# Minibinder variants against a Desantisbacteria nuclease-like protein

The target is the Phage-Barnase-EndoU-ColicinE5/D-RelE like nuclease 2 domain-containing protein from Candidatus Desantisbacteria.

Target sequence (possibly a single domain): MENHLDIVYSINGIPIRLTRERWFHIIENHDDLAGYYEDVLSTIEEPDIIIPGYGGTLIAIKGMGTKHYLGVIYKEYPFKKDGFVLSAYFTSKIDRRKAIWPVKS

Starting minibinder: QDFEGLDNEELAKLAVEYLKKNFREEARELLKQNKYKEAKELFKDTEFGKEVLEAVANDEDYFDDEEAFLNIVVDFLYDEFEEEQ

All structures and binding changes here are computed predictions, not lab measurements.

## The binder's contact loop and helix 4

Step 1 combines E60Q and E80F. In the binder, loop residue Glu60 rests against target Lys93, and Glu80 on helix 4 hydrogen-bonds to target Tyr54. Predicted binding resembles that of the start, which remains the incumbent, meaning the best design so far. Gln60 still meets Lys93, while Phe80 finds no lasting partner, so the extra aromatic surface apparently goes unused.

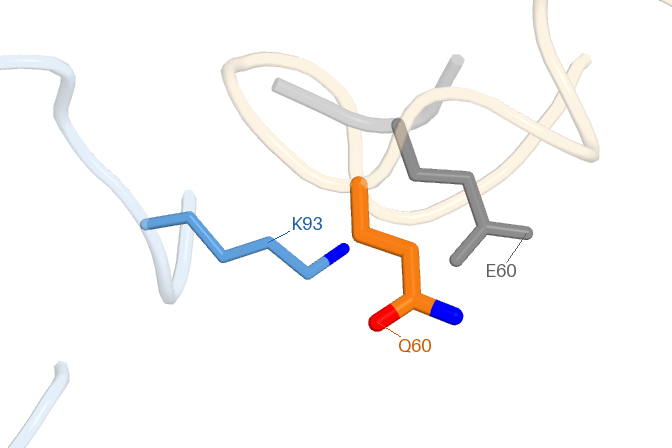
E60Q beside target Lys93, with the old side chain in gray, the new one in orange and the target in blue. In every panel, a dashed line is a polar contact in that particular model; the description keeps to bonds found in a majority of the models.

Step 2 is I72V, on helix 4, where the isoleucine sits against target Ile73 and Tyr89. With valine in place, modelled binding is stronger, and this variant becomes the incumbent. Val72 keeps the same partners with one less carbon. It may fit a tight space more comfortably, though the contacts alone don't explain the gain.

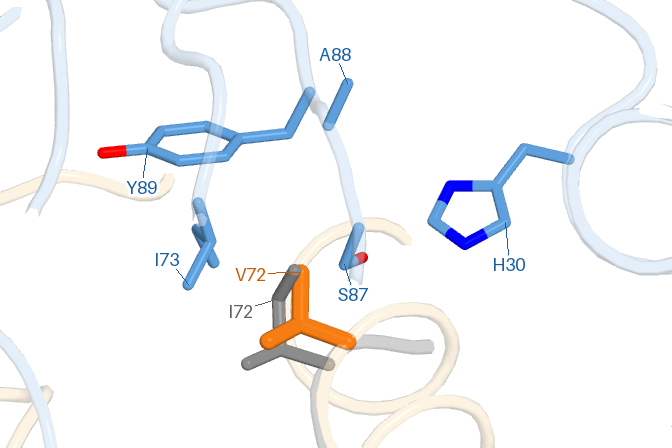
I72V among target His30, Ile73, Ser87 and Tyr89.

Step 3 combines D7N, D64N and N71Y. In the binder's loops, Asp7 forms a salt bridge with target Lys98, and Asp64 hydrogen-bonds to target Thr91 and Ser92. Asn71 on helix 4 makes backbone hydrogen bonds to target Asn29 and His30. The binder's hold is predicted to loosen greatly, so the incumbent stays. The variant cannot be placed reliably on the target, and no single replacement can take the blame.

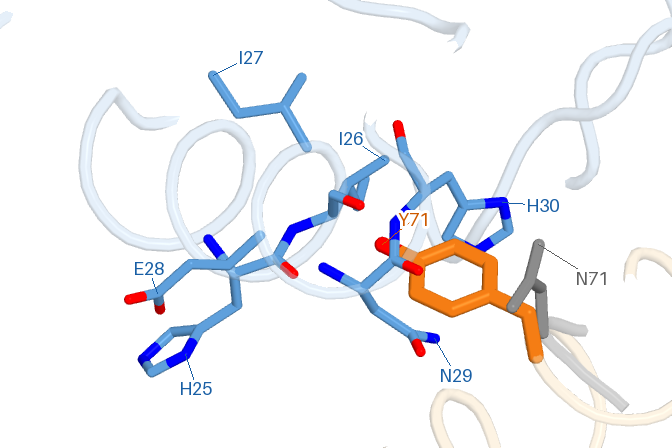
N71Y laid onto the earlier design's pose, near target His25 through His30.

Step 4 is Y62I. This loop tyrosine leans on target Ile51 while its backbone hydrogen-bonds to target Thr91. The variant is about level with the incumbent in computed binding and is set aside. Ile62 loses the Ile51 contact but keeps the backbone bond, which suggests the ring is dispensable.

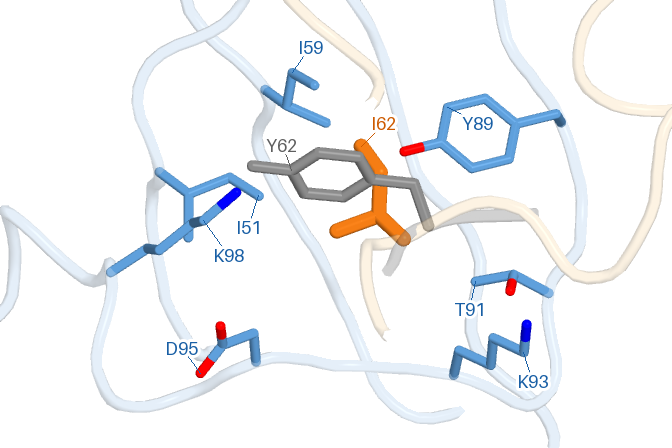
Y62I with target Ile51, Ile59, Tyr89, Thr91 and Lys98.

## Helix 1 and the polar contacts

Step 5 is A12I, at a helix 1 alanine with no consistent target contact. Edited this way, the binder is expected to bind more strongly, and A12I joins I72V in the incumbent. Ile12 reaches target Tyr54. The likely benefit is hydrophobic packing against a ring that a methyl group is too short to cover.

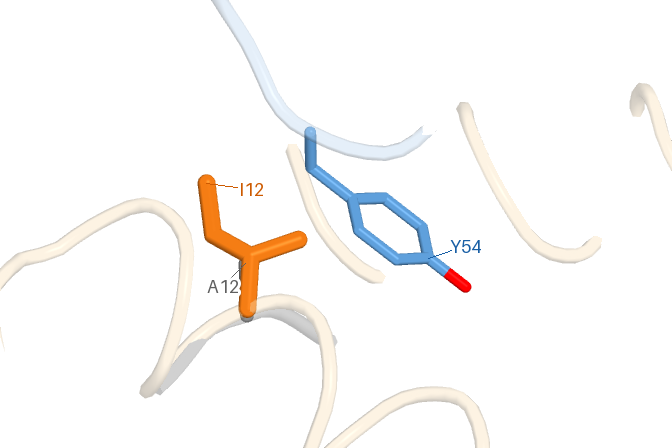
A12I beside target Tyr54.

Step 6 combines D7N, V16K and D75E. Binder Asp7 pairs with target Lys98, Val16 on helix 1 touches target Tyr54, and Asp75 on helix 4 hydrogen-bonds to target His25, Asn29, His30 and Ser87. Predicted binding trails far behind the incumbent, and none of these is kept. Asn7 loses the salt bridge, Lys16 still meets Tyr54, and Glu75 trades its hydrogen bonds for a salt bridge with target Arg22. Losing that network is a plausible cause, but the replacements aren't separated here.

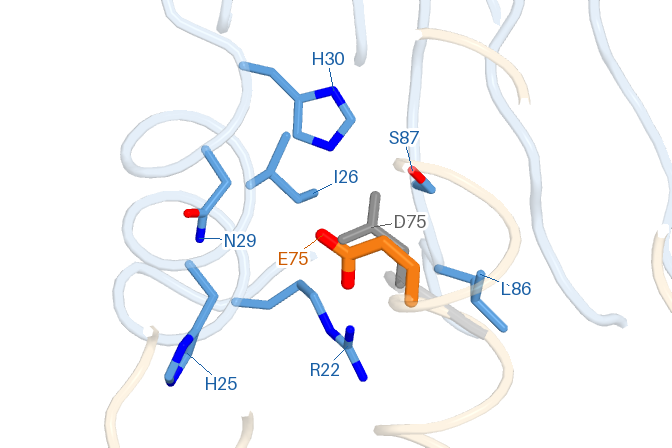
D75E among target Arg22, His25, Asn29, His30 and Ser87.

Step 7 pairs D64L with E80D. Binder Asp64 hydrogen-bonds to target Thr91 and Ser92, including the serine's backbone, while binder Glu80 now only grazes target Tyr54. With both in place, modelled binding is weaker, so the incumbent stands. Leu64 lies against target Tyr89, and Asp80 stays marginal. The likelier cost is at position 64, since a leucine side chain cannot accept hydrogen bonds.

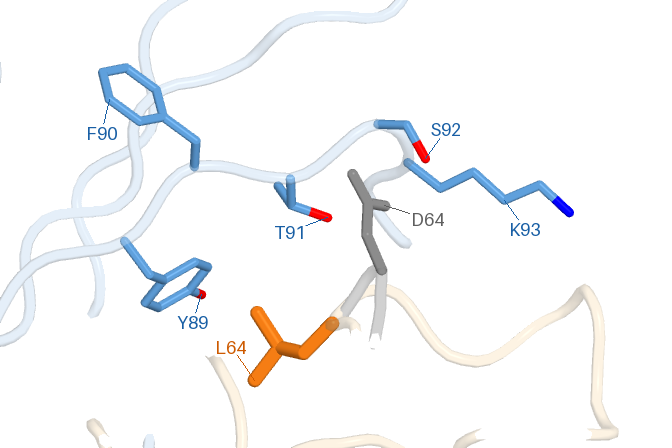
D64L beside target Tyr89 through Lys93.

Step 8 is E9V, on helix 1, where the glutamate lies along target Pro52, Gly53 and Tyr54. The binder's grip is predicted to hold steady, and the incumbent is unchanged. Val9 still covers Gly53 and Tyr54, suggesting that this position doesn't need a charge.

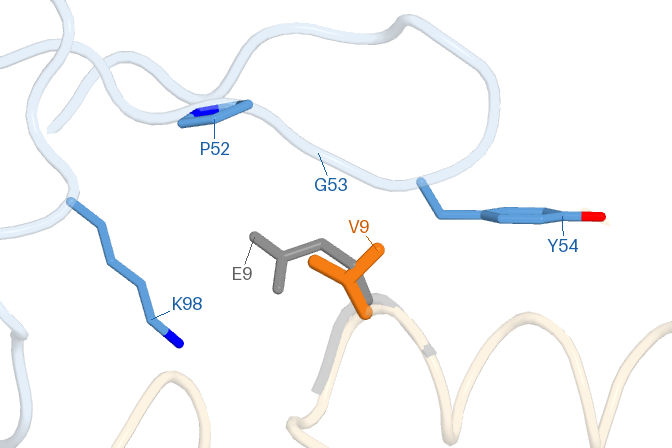
E9V with target Pro52, Gly53, Tyr54 and Lys98.

Step 9 is K40Q, at a helix 2 lysine that hydrogen-bonds to target Asn29. The variant is a weaker predicted binder than the incumbent and is dropped. Gln40 hardly reaches Asn29, and binder Val74 loses touch with that residue too. Glutamine can donate hydrogen bonds, but it is probably too short to make this one.

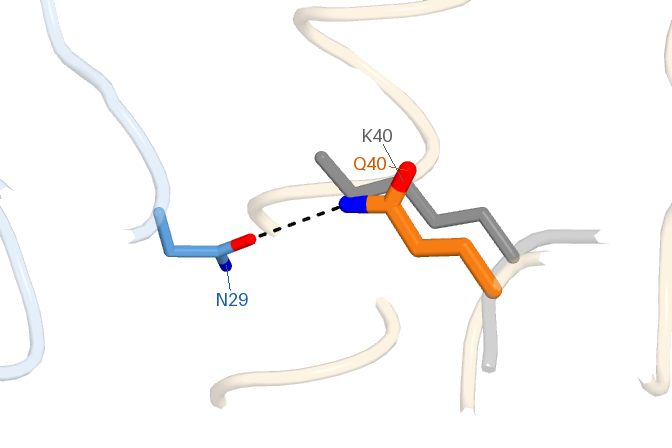
K40Q beside target Asn29.

Step 10 is D59N, at a loop aspartate whose backbone hydrogen-bonds to target Lys93. The edited binder is expected to bind about as strongly, so the incumbent stays. Asn59 only brushes Lys93, which suggests that neither the charge nor that bond contributes much.

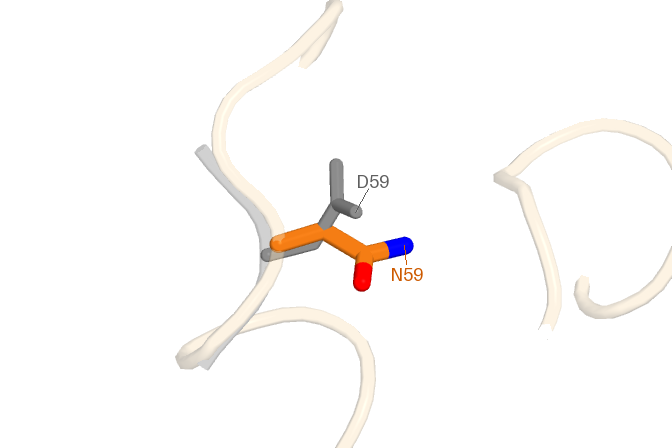
D59N, with no target residue near enough to draw.

## Along helix 4

Step 11 is D79Q. Binder Asp79 forms a salt bridge with target Arg22 and rests on target Phe84 and Leu86. The predicted consequence for complex formation is no real difference, and the replacement isn't carried forward. Gln79 keeps the packing and hydrogen-bonds to Arg22, so the negative charge appears optional.

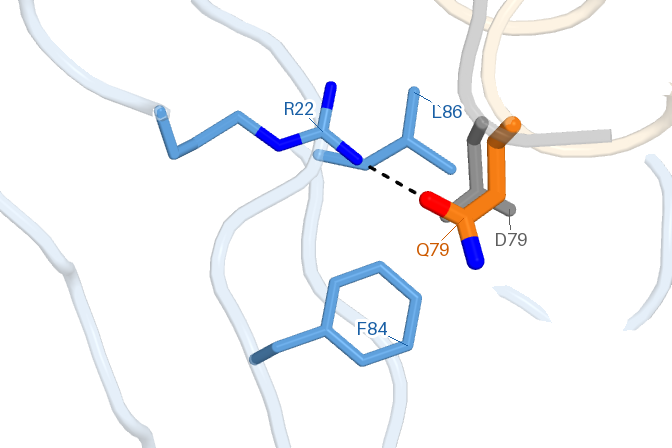
D79Q with target Arg22, Phe84 and Leu86.

Step 12 is N71Y alone. Binder Asn71 touches target His30 and makes a backbone hydrogen bond to target Asn29. Computed binding falls behind that of the incumbent, which stays. Tyr71 keeps those contacts and adds target Tyr89, but binder Asp75 no longer packs against His30. The bulky ring may disturb the neighbouring polar site at a cost greater than its new contact repays.

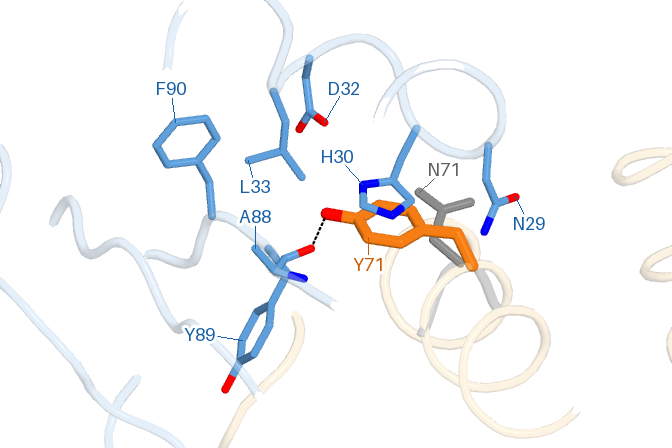
N71Y among target Asn29, His30, Leu33 and Tyr89.

Step 13 is D75S, at the binder aspartate bonded to target His25, Asn29, His30 and Ser87. With serine there, predicted binding is weaker, and Asp75 is retained. Ser75 merely touches target Leu86, the binder shifts, and on helix 2 Tyr36 and Lys40 lose their hydrogen bonds to His25 and Asn29 respectively. Neither serine nor the longer glutamate reproduces the network, so it probably needs a carboxylate at aspartate's reach.

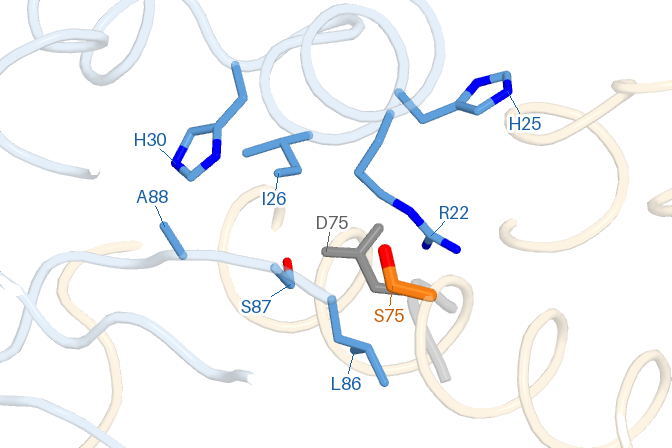
D75S among target His25, His30, Leu86 and Ser87.

## Helix 1, the contact loop and helix 4 together

Step 14 combines E9V, D59N and E60L. Binder Glu9 lies along target Pro52 through Tyr54. In the loop, Asp59 makes its backbone bond to target Lys93, which Glu60 only skims. The hold is predicted to tighten, and all three replacements enter the incumbent. Val9 covers target Gly53 and Tyr54, Asn59 disengages, and Leu60 takes up a backbone bond to Lys93. Binder Asp61 also no longer sits near target Asp95, which may relieve charge repulsion. E9V and D59N are each neutral alone, pointing to E60L or to the combination.

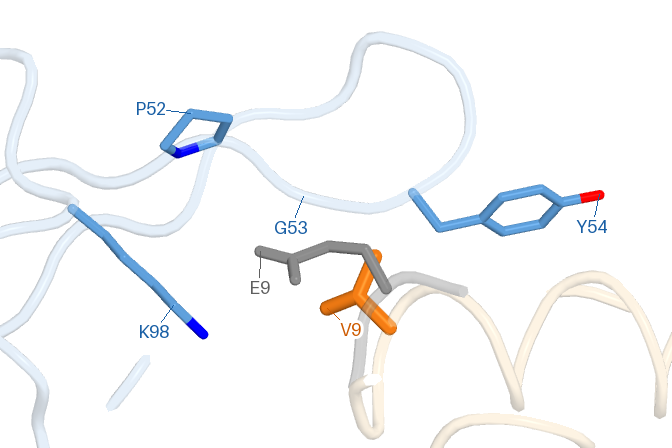
E9V beside target Pro52, Gly53, Tyr54 and Lys98.

Step 15 pairs D64L with V74H. Binder Asp64 bonds to target Thr91 and Ser92, and Val74 on helix 4 sits against target Asn29. This variant is modelled as a weaker binder than the incumbent and is set aside. Leu64 again swaps hydrogen bonds for contact with target Tyr89, His74 has no stable partner, and binder Lys40 loses its bond to Asn29. Either replacement could contribute, though both variants carrying D64L fall short.

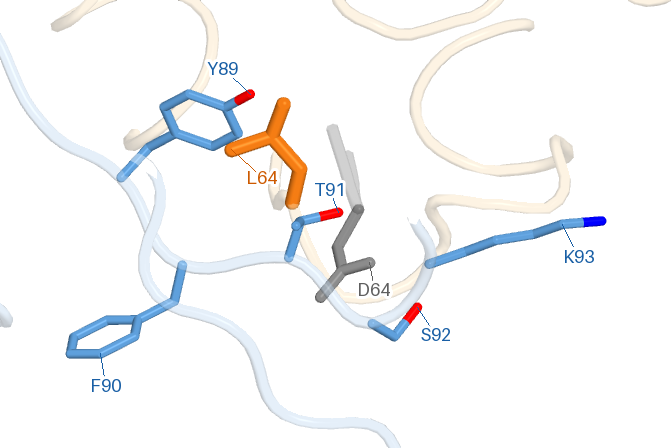
D64L with target Tyr89, Thr91 and Ser92.

Step 16 combines L60K, Y78V and D79V. Binder Leu60 bonds through its backbone to target Lys93. On helix 4, Tyr78 lies against target Arg22 and His25, while Asp79 pairs with target Arg22 and Lys75. The computed effect on complex formation is negligible, so the incumbent remains. Lys60 and Val78 make only glancing contact, and Val79 loses the salt bridges but still rests on target Phe84 and Leu86. That packing may be what counts here, although opposing effects could be cancelling.

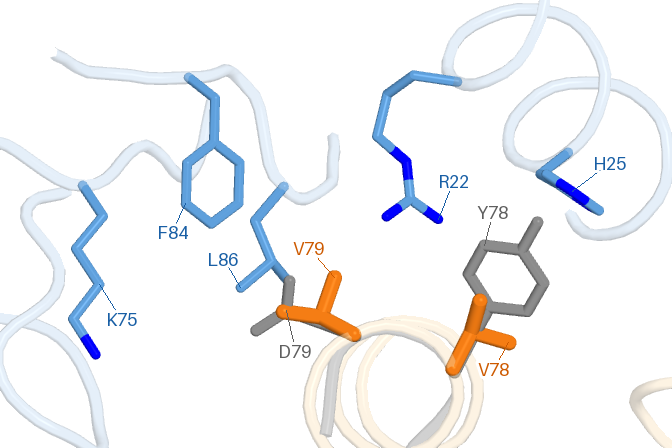
D79V and Y78V with target Arg22, His25, Lys75, Phe84 and Leu86.

Step 17 is E80Q, on helix 4, where the incumbent's glutamate hydrogen-bonds to target Tyr54. With this replacement the binder is expected to bind about as strongly, and Glu80 stays. Gln80 makes the same bond, so an amide seems to serve as well as a carboxylate.

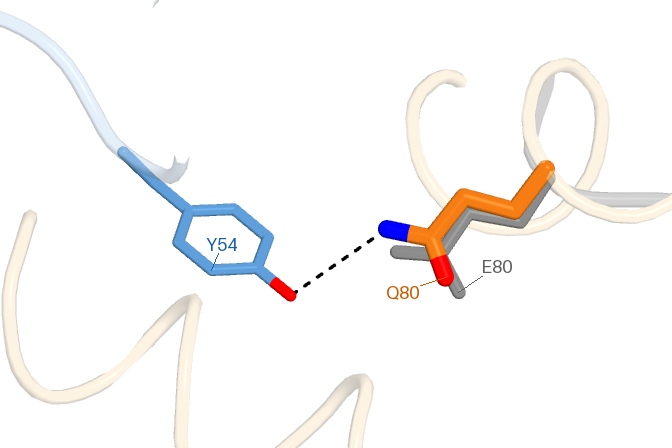
E80Q beside target Tyr54.

Step 18 pairs V9M with D79Q. Binder Val9 covers target Gly53 and Tyr54, while binder Asp79 pairs with target Arg22 and Lys75 and touches Phe84 and Leu86. Predicted binding surpasses that of the incumbent, and both replacements are kept. Met9 has valine's partners, and Gln79 keeps its packing with a hydrogen bond to Arg22 in place of the salt bridges. Flexible methionine may fit the surface more closely. D79Q alone is neutral in step 11, but on a different background, so the credit stays unassigned.

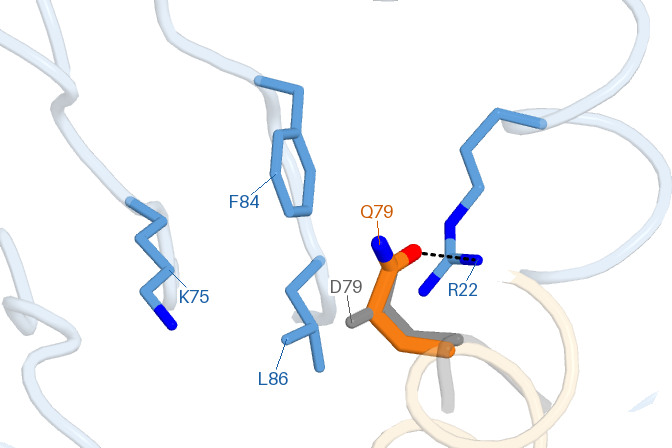
D79Q with target Arg22, Lys75, Phe84 and Leu86.

## The whole interface

The best design comes from step 18 and is predicted to bind far better than the start. It differs by E9M, A12I, D59N, E60L, I72V and D79Q.

Its sequence: QDFEGLDNMELIKLAVEYLKKNFREEARELLKQNKYKEAKELFKDTEFGKEVLEAVANNLDYFDDEEAFLNVVVDFLYQEFEEEQ

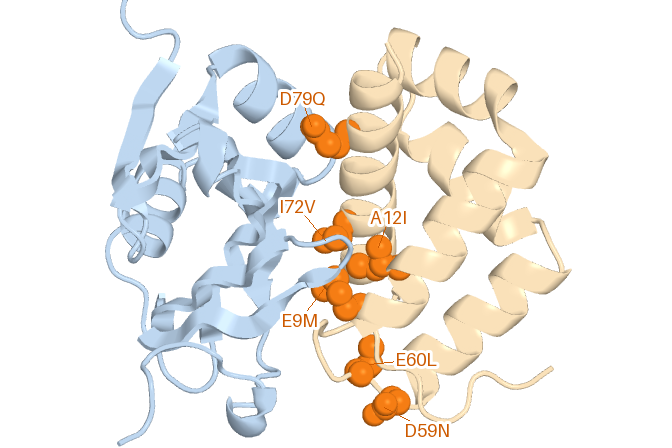
The final complex, with the target in pale blue, the binder in pale orange and side chains that differ from the start as orange spheres.

The predictions favor keeping the binder's closely fitted polar contacts: Asp75 at target Asn29, His30 and Ser87, Asp64 at target Thr91 and Ser92, and the long Lys40 at target Asn29. Single replacements support positions 75 and 40, whereas the case for 64 rests on combinations.

Around these, they favor nonpolar side chains sized to the surface. Binder Ile12 reaches target Tyr54, and the smaller Val72 suits target Ile73 and Tyr89. Binder Met9 and Leu60 appear in favorable combinations. Binder Tyr36, Phe63 and Phe76 supply aromatic packing, but are never varied.

Binder positions 59, 62, 78, 79 and 80 look tolerant, with every residue tried at 79 still resting on target Phe84 and Leu86. The predictions argue against shortening Lys40, changing the reach of Asp75, putting leucine at 64 or putting a bulky ring at 71. In the last two cases, new contact with target Tyr89 comes with weaker predicted binding, so added packing looks most useful where it leaves the polar contacts undisturbed.